Q: What are the two sequences?

A: The target is an MGMT family protein from Hyphomicrobiales, possibly a single domain of it: MASEQTERMVRLLAYVARNKATITYGEFAGIVGGMIARGAGQKLTKELAPHCREQGLPPLWALVVNAGTGQSSDPEVTPADLAHCYSFKWKAPQD

The starting binder is a nanobody, numbered sequentially along its chain: QVKLQESGGGLVQPGGSLRLSCASSVPDFRLYNMGWYRQAPGKQRELVAGITSGGNTYYADSVKGRFTISRDDAKNTVFLQMNSLTTEDTAVYYCNAFRFTLRGILDYWGQGTQVTVSS

Predicted structure:
Amino acid sequence: MASEQTERMVRLLAYVARNKATITYGEFAGIVGGMIARGAGQKLTKELAPHCREQGLPPLWALVVNAGTGQSSDPEVTPADLAHCYSFKWKAPQD
Amino acid sequence: QVKLQESGGGLVQPGGSLRLSCASSVPDFRLYNMGWYRQAPGKQRELVAGITSGGNTYYADSVKGRFTISRDDAKNTVFLQMNSLTTEDTAVYYCNAFRFTLRGILDYWGQGTQVTVSS
């Protein structure tokens, strides 16, 4: 079972994906809550990524970017990861 | 106060080209996700092309290879180069800027520019 914080991360990033956009670490941390921007990378790596793999979701962590560069701080993230998020068939919003 | 202003629309023959520009007064323009949408009469507005703050692009399948989005963060401007136009590209084209904040989404739209492809 995913934590409420993990579910908030998925819900927010699904919305970002549907809009073909990215969100900064600071924006992400502030909206999800329960973390600071510096800690968001660890939440993405340790909690969101395993959850996405288990659930068959696209690599949503790729959508979170550094405000200064506009790019993910994760060197393994590629433009193909963004394309996967953007092409994923999301269900209608439940909220 | 914040304005998005599109320009460059008009009448063009099939096979022709147009370049749309959108000048923006949003603060911190480089942090915005920018997009071009279009709406033809009787149809829903659709995202044609997007460009993220980091320069990653998205194109609708109907325009891939023909349209190119780009941005100039120093001039707070986003562009849409439209080549090989067909009558099916006829629509009002809208510029969009949005970003996420703690209070929600900042979401701005221009008034649109008409593109008409007709012989």

Q: Where does the nanobody sit?

A: Its three binding loops, CDR1 to CDR3, cover a site that includes the target's helical residues Tyr15, Val16, Asn19, Glu27, Gly30 and Leu82, a loop running from Lys20 to Ile23, and another around Ala67 and Gln71. A computational model judges each change in binding from a predicted interface, so neither structures nor outcomes are measured. Each variant is compared with the incumbent, the best design so far.

Q: What does tyrosine in place of Phe100, in CDR3, do?

A: Predicted binding is much weaker. The binder's Phe100 rests against the target's Tyr15, Val16, Ile23 and Glu27, while the variant has no reliable pose. The added hydroxyl may be hard to accommodate in this largely nonpolar patch.

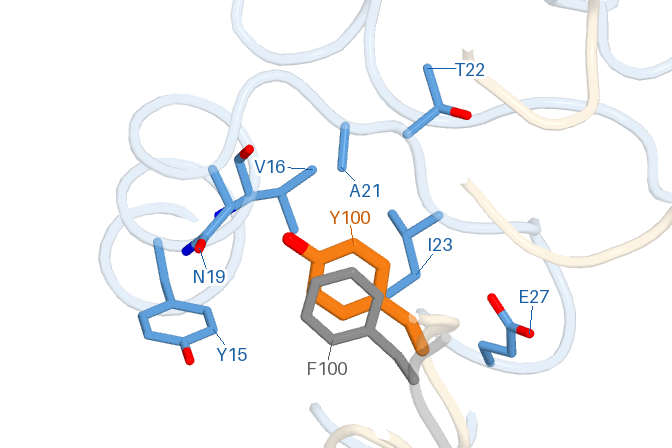
Tyrosine (orange) in place of Phe100 (gray), laid onto the earlier pose, with target residues including Tyr15, Val16 and Ile23 in blue. Each close-up shows one of several predicted models, with close polar atoms joined by dashes; the text goes by what most predictions agree on, which may be fewer bonds.

Q: And glutamate in place of Phe98, in the same loop?

A: It scores far below the incumbent. Phenylalanine lies against the target's Asn19 and Ala21; with glutamate, the binder cannot be placed with confidence. A charged group is probably a poor substitute for that broad, nonpolar face.

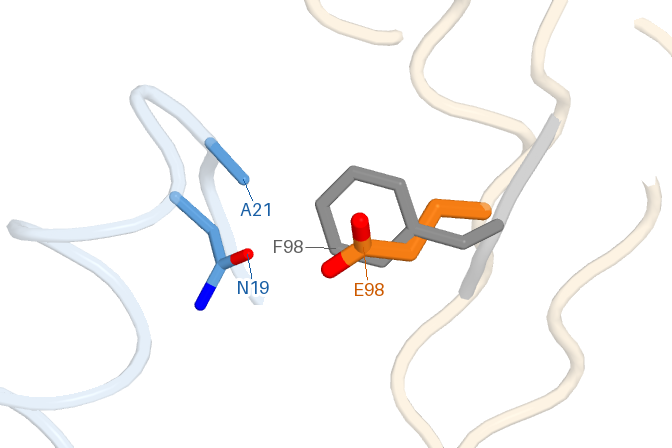
Glutamate in place of Phe98, overlaid on the earlier pose beside the target's Asn19 and Ala21.

Q: How does arginine in place of Leu102, also in CDR3, fare?

A: It outperforms the starting design in silico and becomes the incumbent. Both side chains touch the target's Gly30. Elsewhere, the binder's Tyr58 gains contact with target Tyr86, and its Leu31 slips off target Ala67. Arginine may suit the spot by combining a long stem for packing with a polar tip.

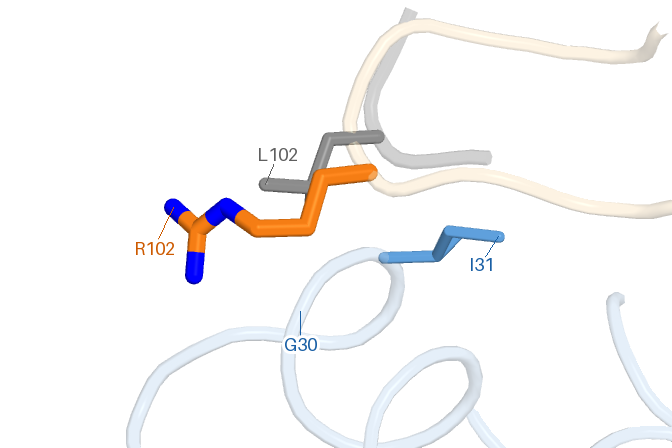
Arginine in place of Leu102, with the target's Gly30 and Ile31.

Q: What about arginine in place of Tyr58, in CDR2?

A: This is expected to hurt badly. The tyrosine ring leans on the target's Lys20 and Tyr86, and no dependable pose emerges without it. Losing the ring could be responsible, as could bringing a positive charge near Lys20.

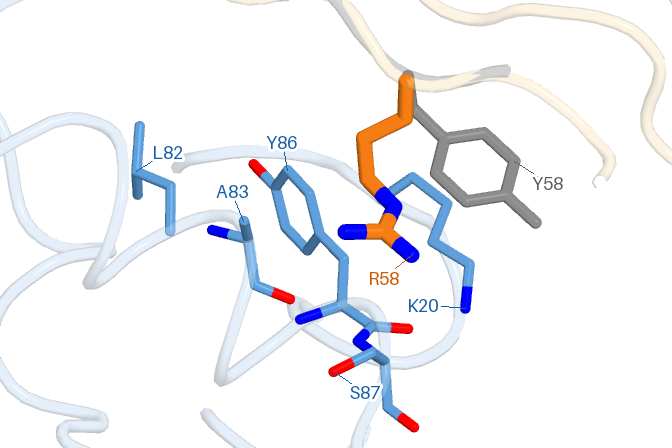
Arginine in place of Tyr58, superimposed on the earlier pose near the target's Lys20 and Tyr86.

Q: What happens with valine in place of Leu31, in CDR1?

A: Predicted binding is much stronger, and valine joins Arg102 in the incumbent. Leucine only grazes the target's Ala67, whereas valine sits against it. The binder's Phe100 also trades target Ile31 for Ala21, its Tyr58 leaves Tyr86, and its Arg30 loses a hydrogen bond to the Ala67 backbone. The compact side chain may seat the loop better, but these mixed changes do not explain the size of the gain.

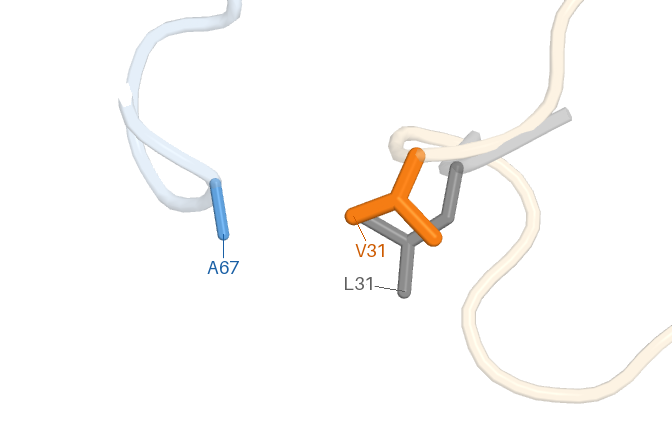
Valine in place of the binder's Leu31, beside the target's Ala67.

Q: And valine in place of Phe98?

A: That variant underperforms severely in silico. Valine scarcely reaches the target's Asn19 and misses Ala21. The binder also loses its Val31 contact with target Ala67, its Gly54 hydrogen bond to Gln71 and its Arg99 salt bridge to Glu27. Being nonpolar is apparently not enough here without the ring's reach.

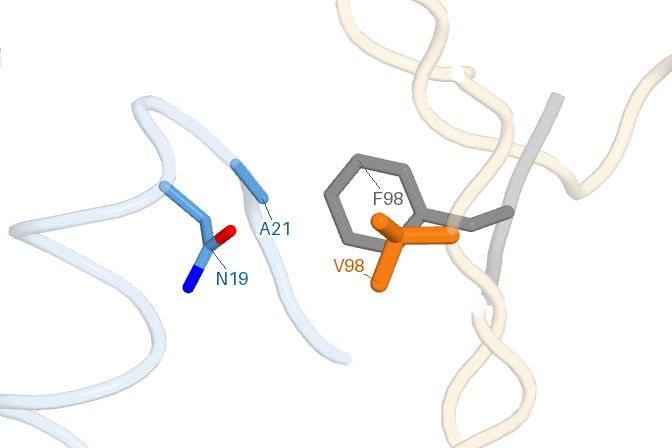
Valine in place of Phe98, with the target's Asn19 and Ala21.

Q: How about leucine in place of Phe100?

A: It is predicted to diminish binding. Leucine keeps the target's Tyr15 and Val16 but gives up Ala21 and Ile23, suggesting that it underfills the patch. The binder's Phe98 picks up Tyr15, while its Val31 comes away from Ala67.

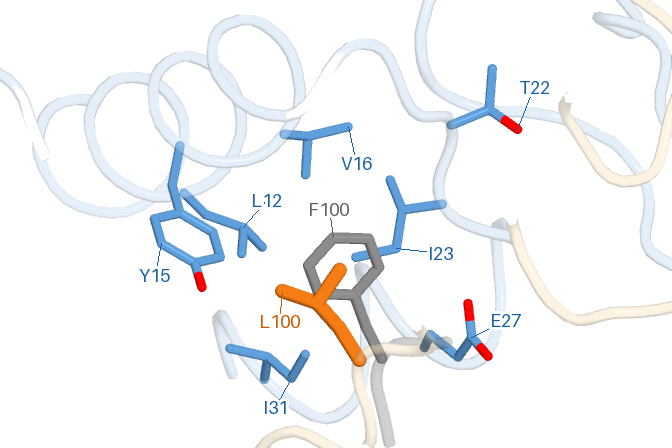
Leucine in place of Phe100, among the target's Tyr15, Val16 and Ile23.

Q: What does histidine in place of Gly54, in CDR2, do?

A: It scores well below the incumbent. Glycine's backbone forms a hydrogen bond with the target's Gln71. Histidine instead bonds to the Ala67 backbone and touches Ala67 and Gly70, and the pose shifts. The binder's Phe98 and Phe100 find new contacts, but its Val31 leaves Ala67, and its Asn33 loses both target Ala21 and a hydrogen bond to the Thr22 backbone. The original pose seems to lack room for the ring.

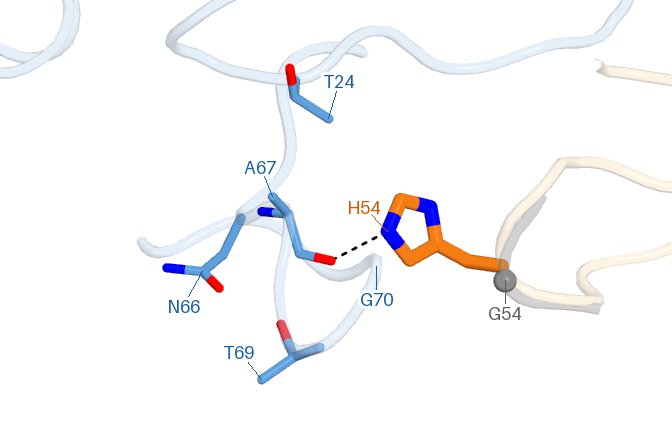
Histidine in place of Gly54 near the target's Ala67 and Gly70, with the old binder laid onto the new pose.

Q: And arginine in place of Gly54?

A: Predicted binding is far weaker here too. Arginine also exchanges the bond to target Gln71 for one to the Ala67 backbone. The binder shifts, bringing its framework residues Tyr37 and Leu47 to target Asn19, and loses the same Val31 and Asn33 contacts. Two different side chains causing similar disruption suggest a need for glycine's small size or flexibility.

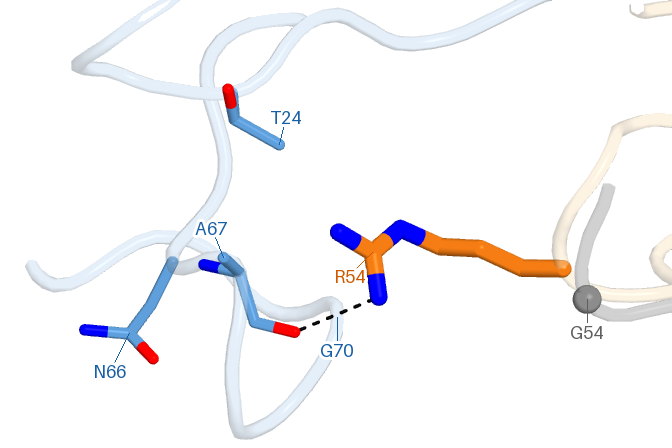
Arginine in place of Gly54 near the target's Ala67 and Gly70, with the old binder superimposed on the new pose.

Q: What about glutamate in place of Asn56, also in CDR2?

A: It scores about level with the incumbent, so asparagine stays. Glutamate retains contact with the target's Leu82 and adds Pro79. Neither offers a partner for its charge, which may be why the extra reach earns nothing.

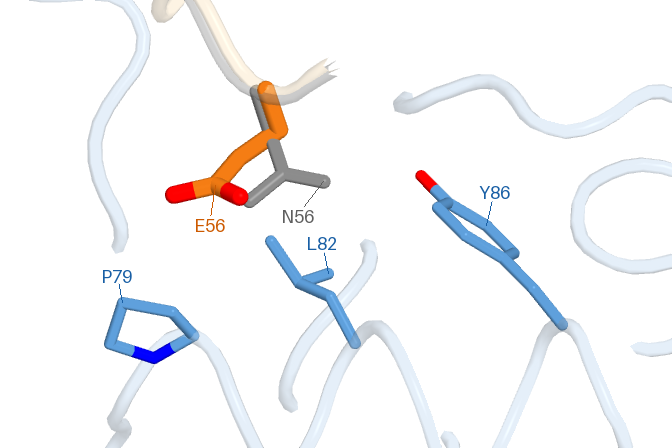
Glutamate in place of Asn56, with the target's Pro79, Leu82 and Tyr86.

Q: How does lysine in place of Arg99, in CDR3, compare?

A: It is predicted to diminish binding sharply. Arginine forms a salt bridge with the target's Glu27, which lysine hardly touches, and the binder's Val31 loses Ala67 as well. The charge is unchanged, so arginine's length and broad, hydrogen-bonding tip probably matter.

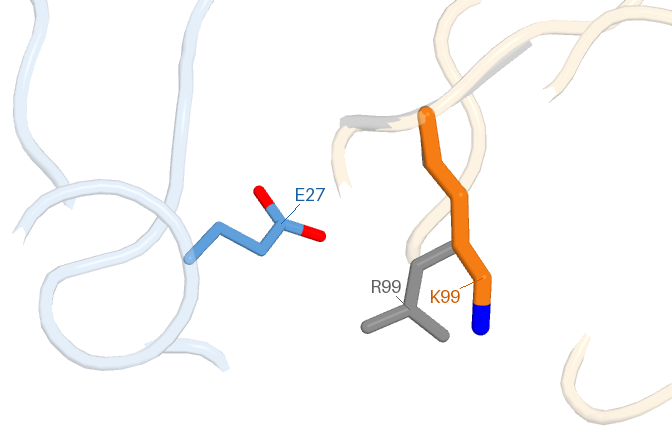
Lysine in place of Arg99, beside the target's Glu27.

Q: And asparagine in place of Tyr58?

A: It underperforms by a wide margin in silico. Tyrosine rests on the target's Lys20, and the variant yields no trustworthy pose. Since neutral asparagine and charged arginine both fare poorly, the missing ring is the simpler explanation.

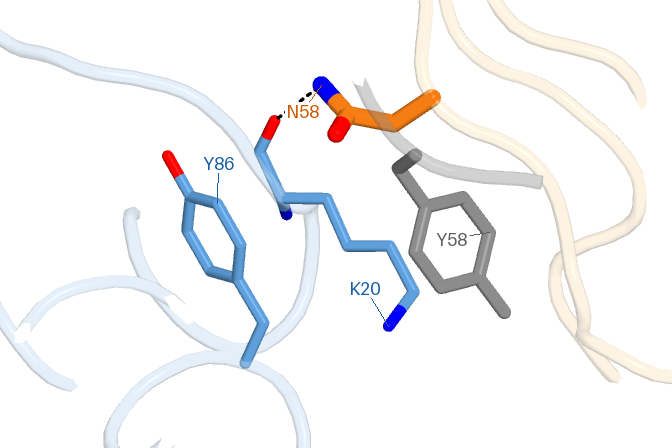
Asparagine in place of Tyr58, laid onto the earlier pose near the target's Lys20 and Tyr86.

Q: What comes of methionine in place of Ile105, in CDR3?

A: It is expected to help, and the incumbent now carries Val31, Arg102 and Met105. Both side chains lie against the target's Tyr15, so the contacts do not explain the gain. Flexible, sulfur-containing methionine may simply fit the aromatic ring better.

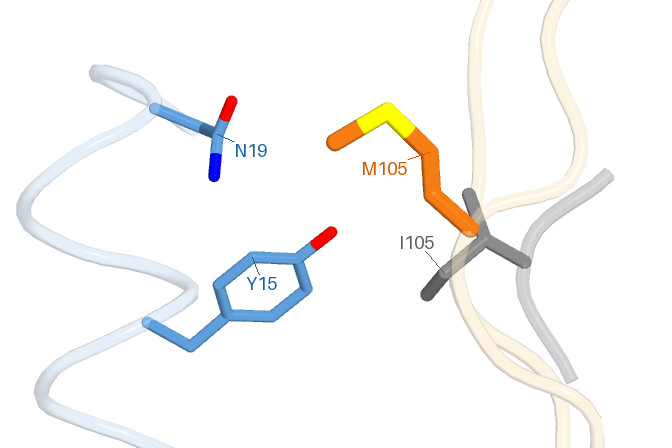
Methionine in place of Ile105, with the target's Tyr15 and Asn19.

Q: How does isoleucine in place of Phe100 do?

A: Predicted binding is weaker. Isoleucine holds on to the target's Tyr15, Val16 and Ile23 but loses Ala21. Like leucine, it offers nonpolar surface yet seems unable to cover what the flat ring does.

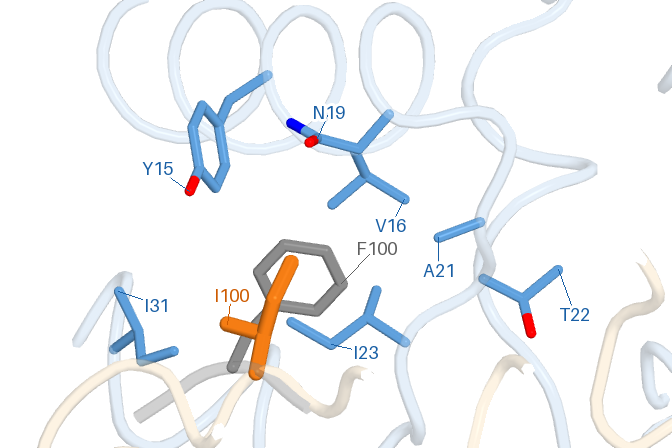
Isoleucine in place of Phe100, among the target's Tyr15, Val16, Ala21 and Ile23.

Q: What about tyrosine in place of Phe98?

A: It scores far below the incumbent. Tyrosine still touches the target's Ala21, but swaps packing against Asn19 for a hydrogen bond to that residue's backbone. This hardly accounts for so large a drop, though the hydroxyl may crowd the site or be costly to pull out of water.

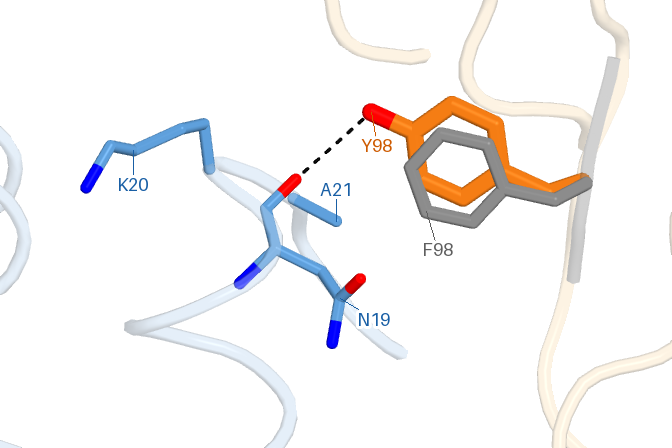
Tyrosine in place of Phe98, beside the target's Asn19, Lys20 and Ala21.

Q: And lysine in place of Thr52, in CDR2?

A: The mutation is expected to hurt greatly. Threonine nestles against the target's Ala21 and Thr22, whereas lysine leaves the pose uncertain. A long, charged side chain probably cannot fit where the two proteins come so close.

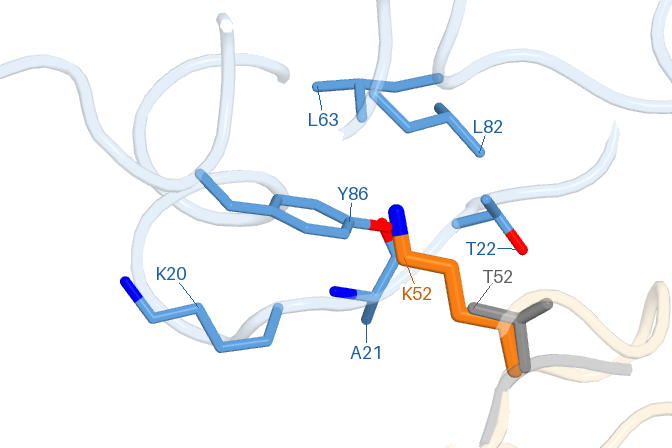
Lysine in place of Thr52, overlaid on the earlier pose near the target's Lys20, Ala21 and Thr22.

Q: What does serine in place of Arg102 do?

A: It underperforms the incumbent in silico. In this design, arginine lies against the target's Gly30 and Ile31 and forms a hydrogen bond with the Gly30 backbone. Serine only brushes them. With leucine also scoring below arginine, the position appears to reward reach and a hydrogen-bond donor together.

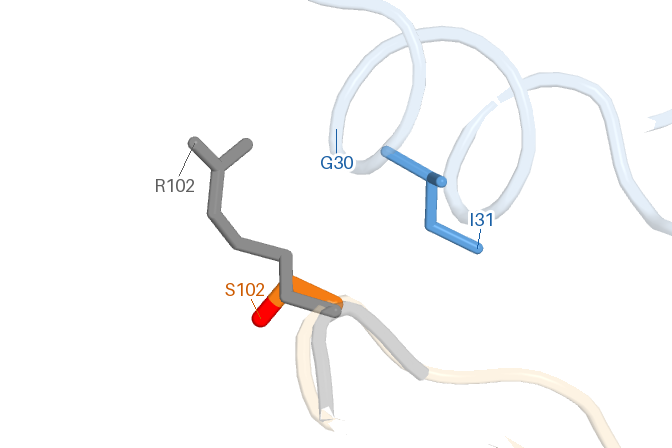
Serine in place of Arg102, with the target's Gly30 and Ile31.

Q: Which design comes out best overall?

A: The one with valine in place of Leu31, arginine in place of Leu102 and methionine in place of Ile105: QVKLQESGGGLVQPGGSLRLSCASSVPDFRVYNMGWYRQAPGKQRELVAGITSGGNTYYADSVKGRFTISRDDAKNTVFLQMNSLTTEDTAVYYCNAFRFTRRGMLDYWGQGTQVTVSS

Its predicted binding is far stronger than the starting design's, and its interface is modelled with confidence. Here the binder's Arg30 bonds to the backbone of target Gly68, while Val31 no longer packs against Ala67, so that contact is a doubtful explanation for valine's benefit.

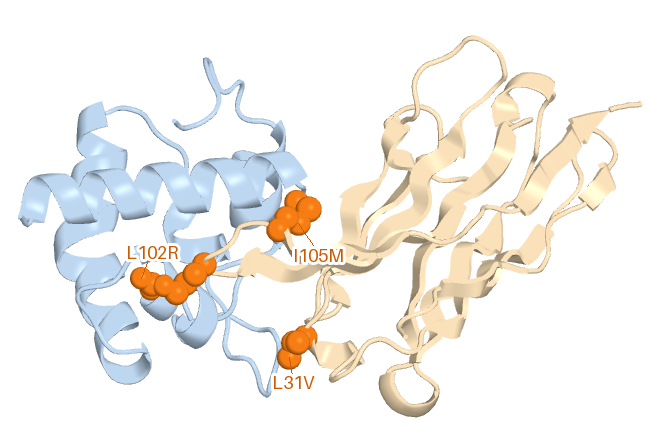
The final complex, with the target in pale blue, the binder in pale orange and the side chains that differ from the start as orange spheres.

Q: What does this target want from a binder?

A: The predictions favor phenylalanine at binder positions 98 and 100, covering the target's Asn19 and Ala21 and the patch formed by Tyr15, Val16 and Ile23. They favor arginine at 99 to pair with target Glu27, arginine at 102 to reach the Gly30 backbone, and methionine at 105 against Tyr15. In CDR2, they prefer tyrosine at 58 on target Lys20, compact threonine at 52 and glycine at 54, while 56 accepts asparagine or glutamate. In CDR1, valine is preferred to leucine at 31, and the poses that score best keep Asn33 bonded to the target's Thr22 backbone.

The predictions argue against shrinking either phenylalanine or adding a hydroxyl to it, removing the ring at 58, using lysine at 99, and putting long or bulky side chains at 52 or 54. A new hydrogen bond is not expected to help when it comes at the expense of the existing fit.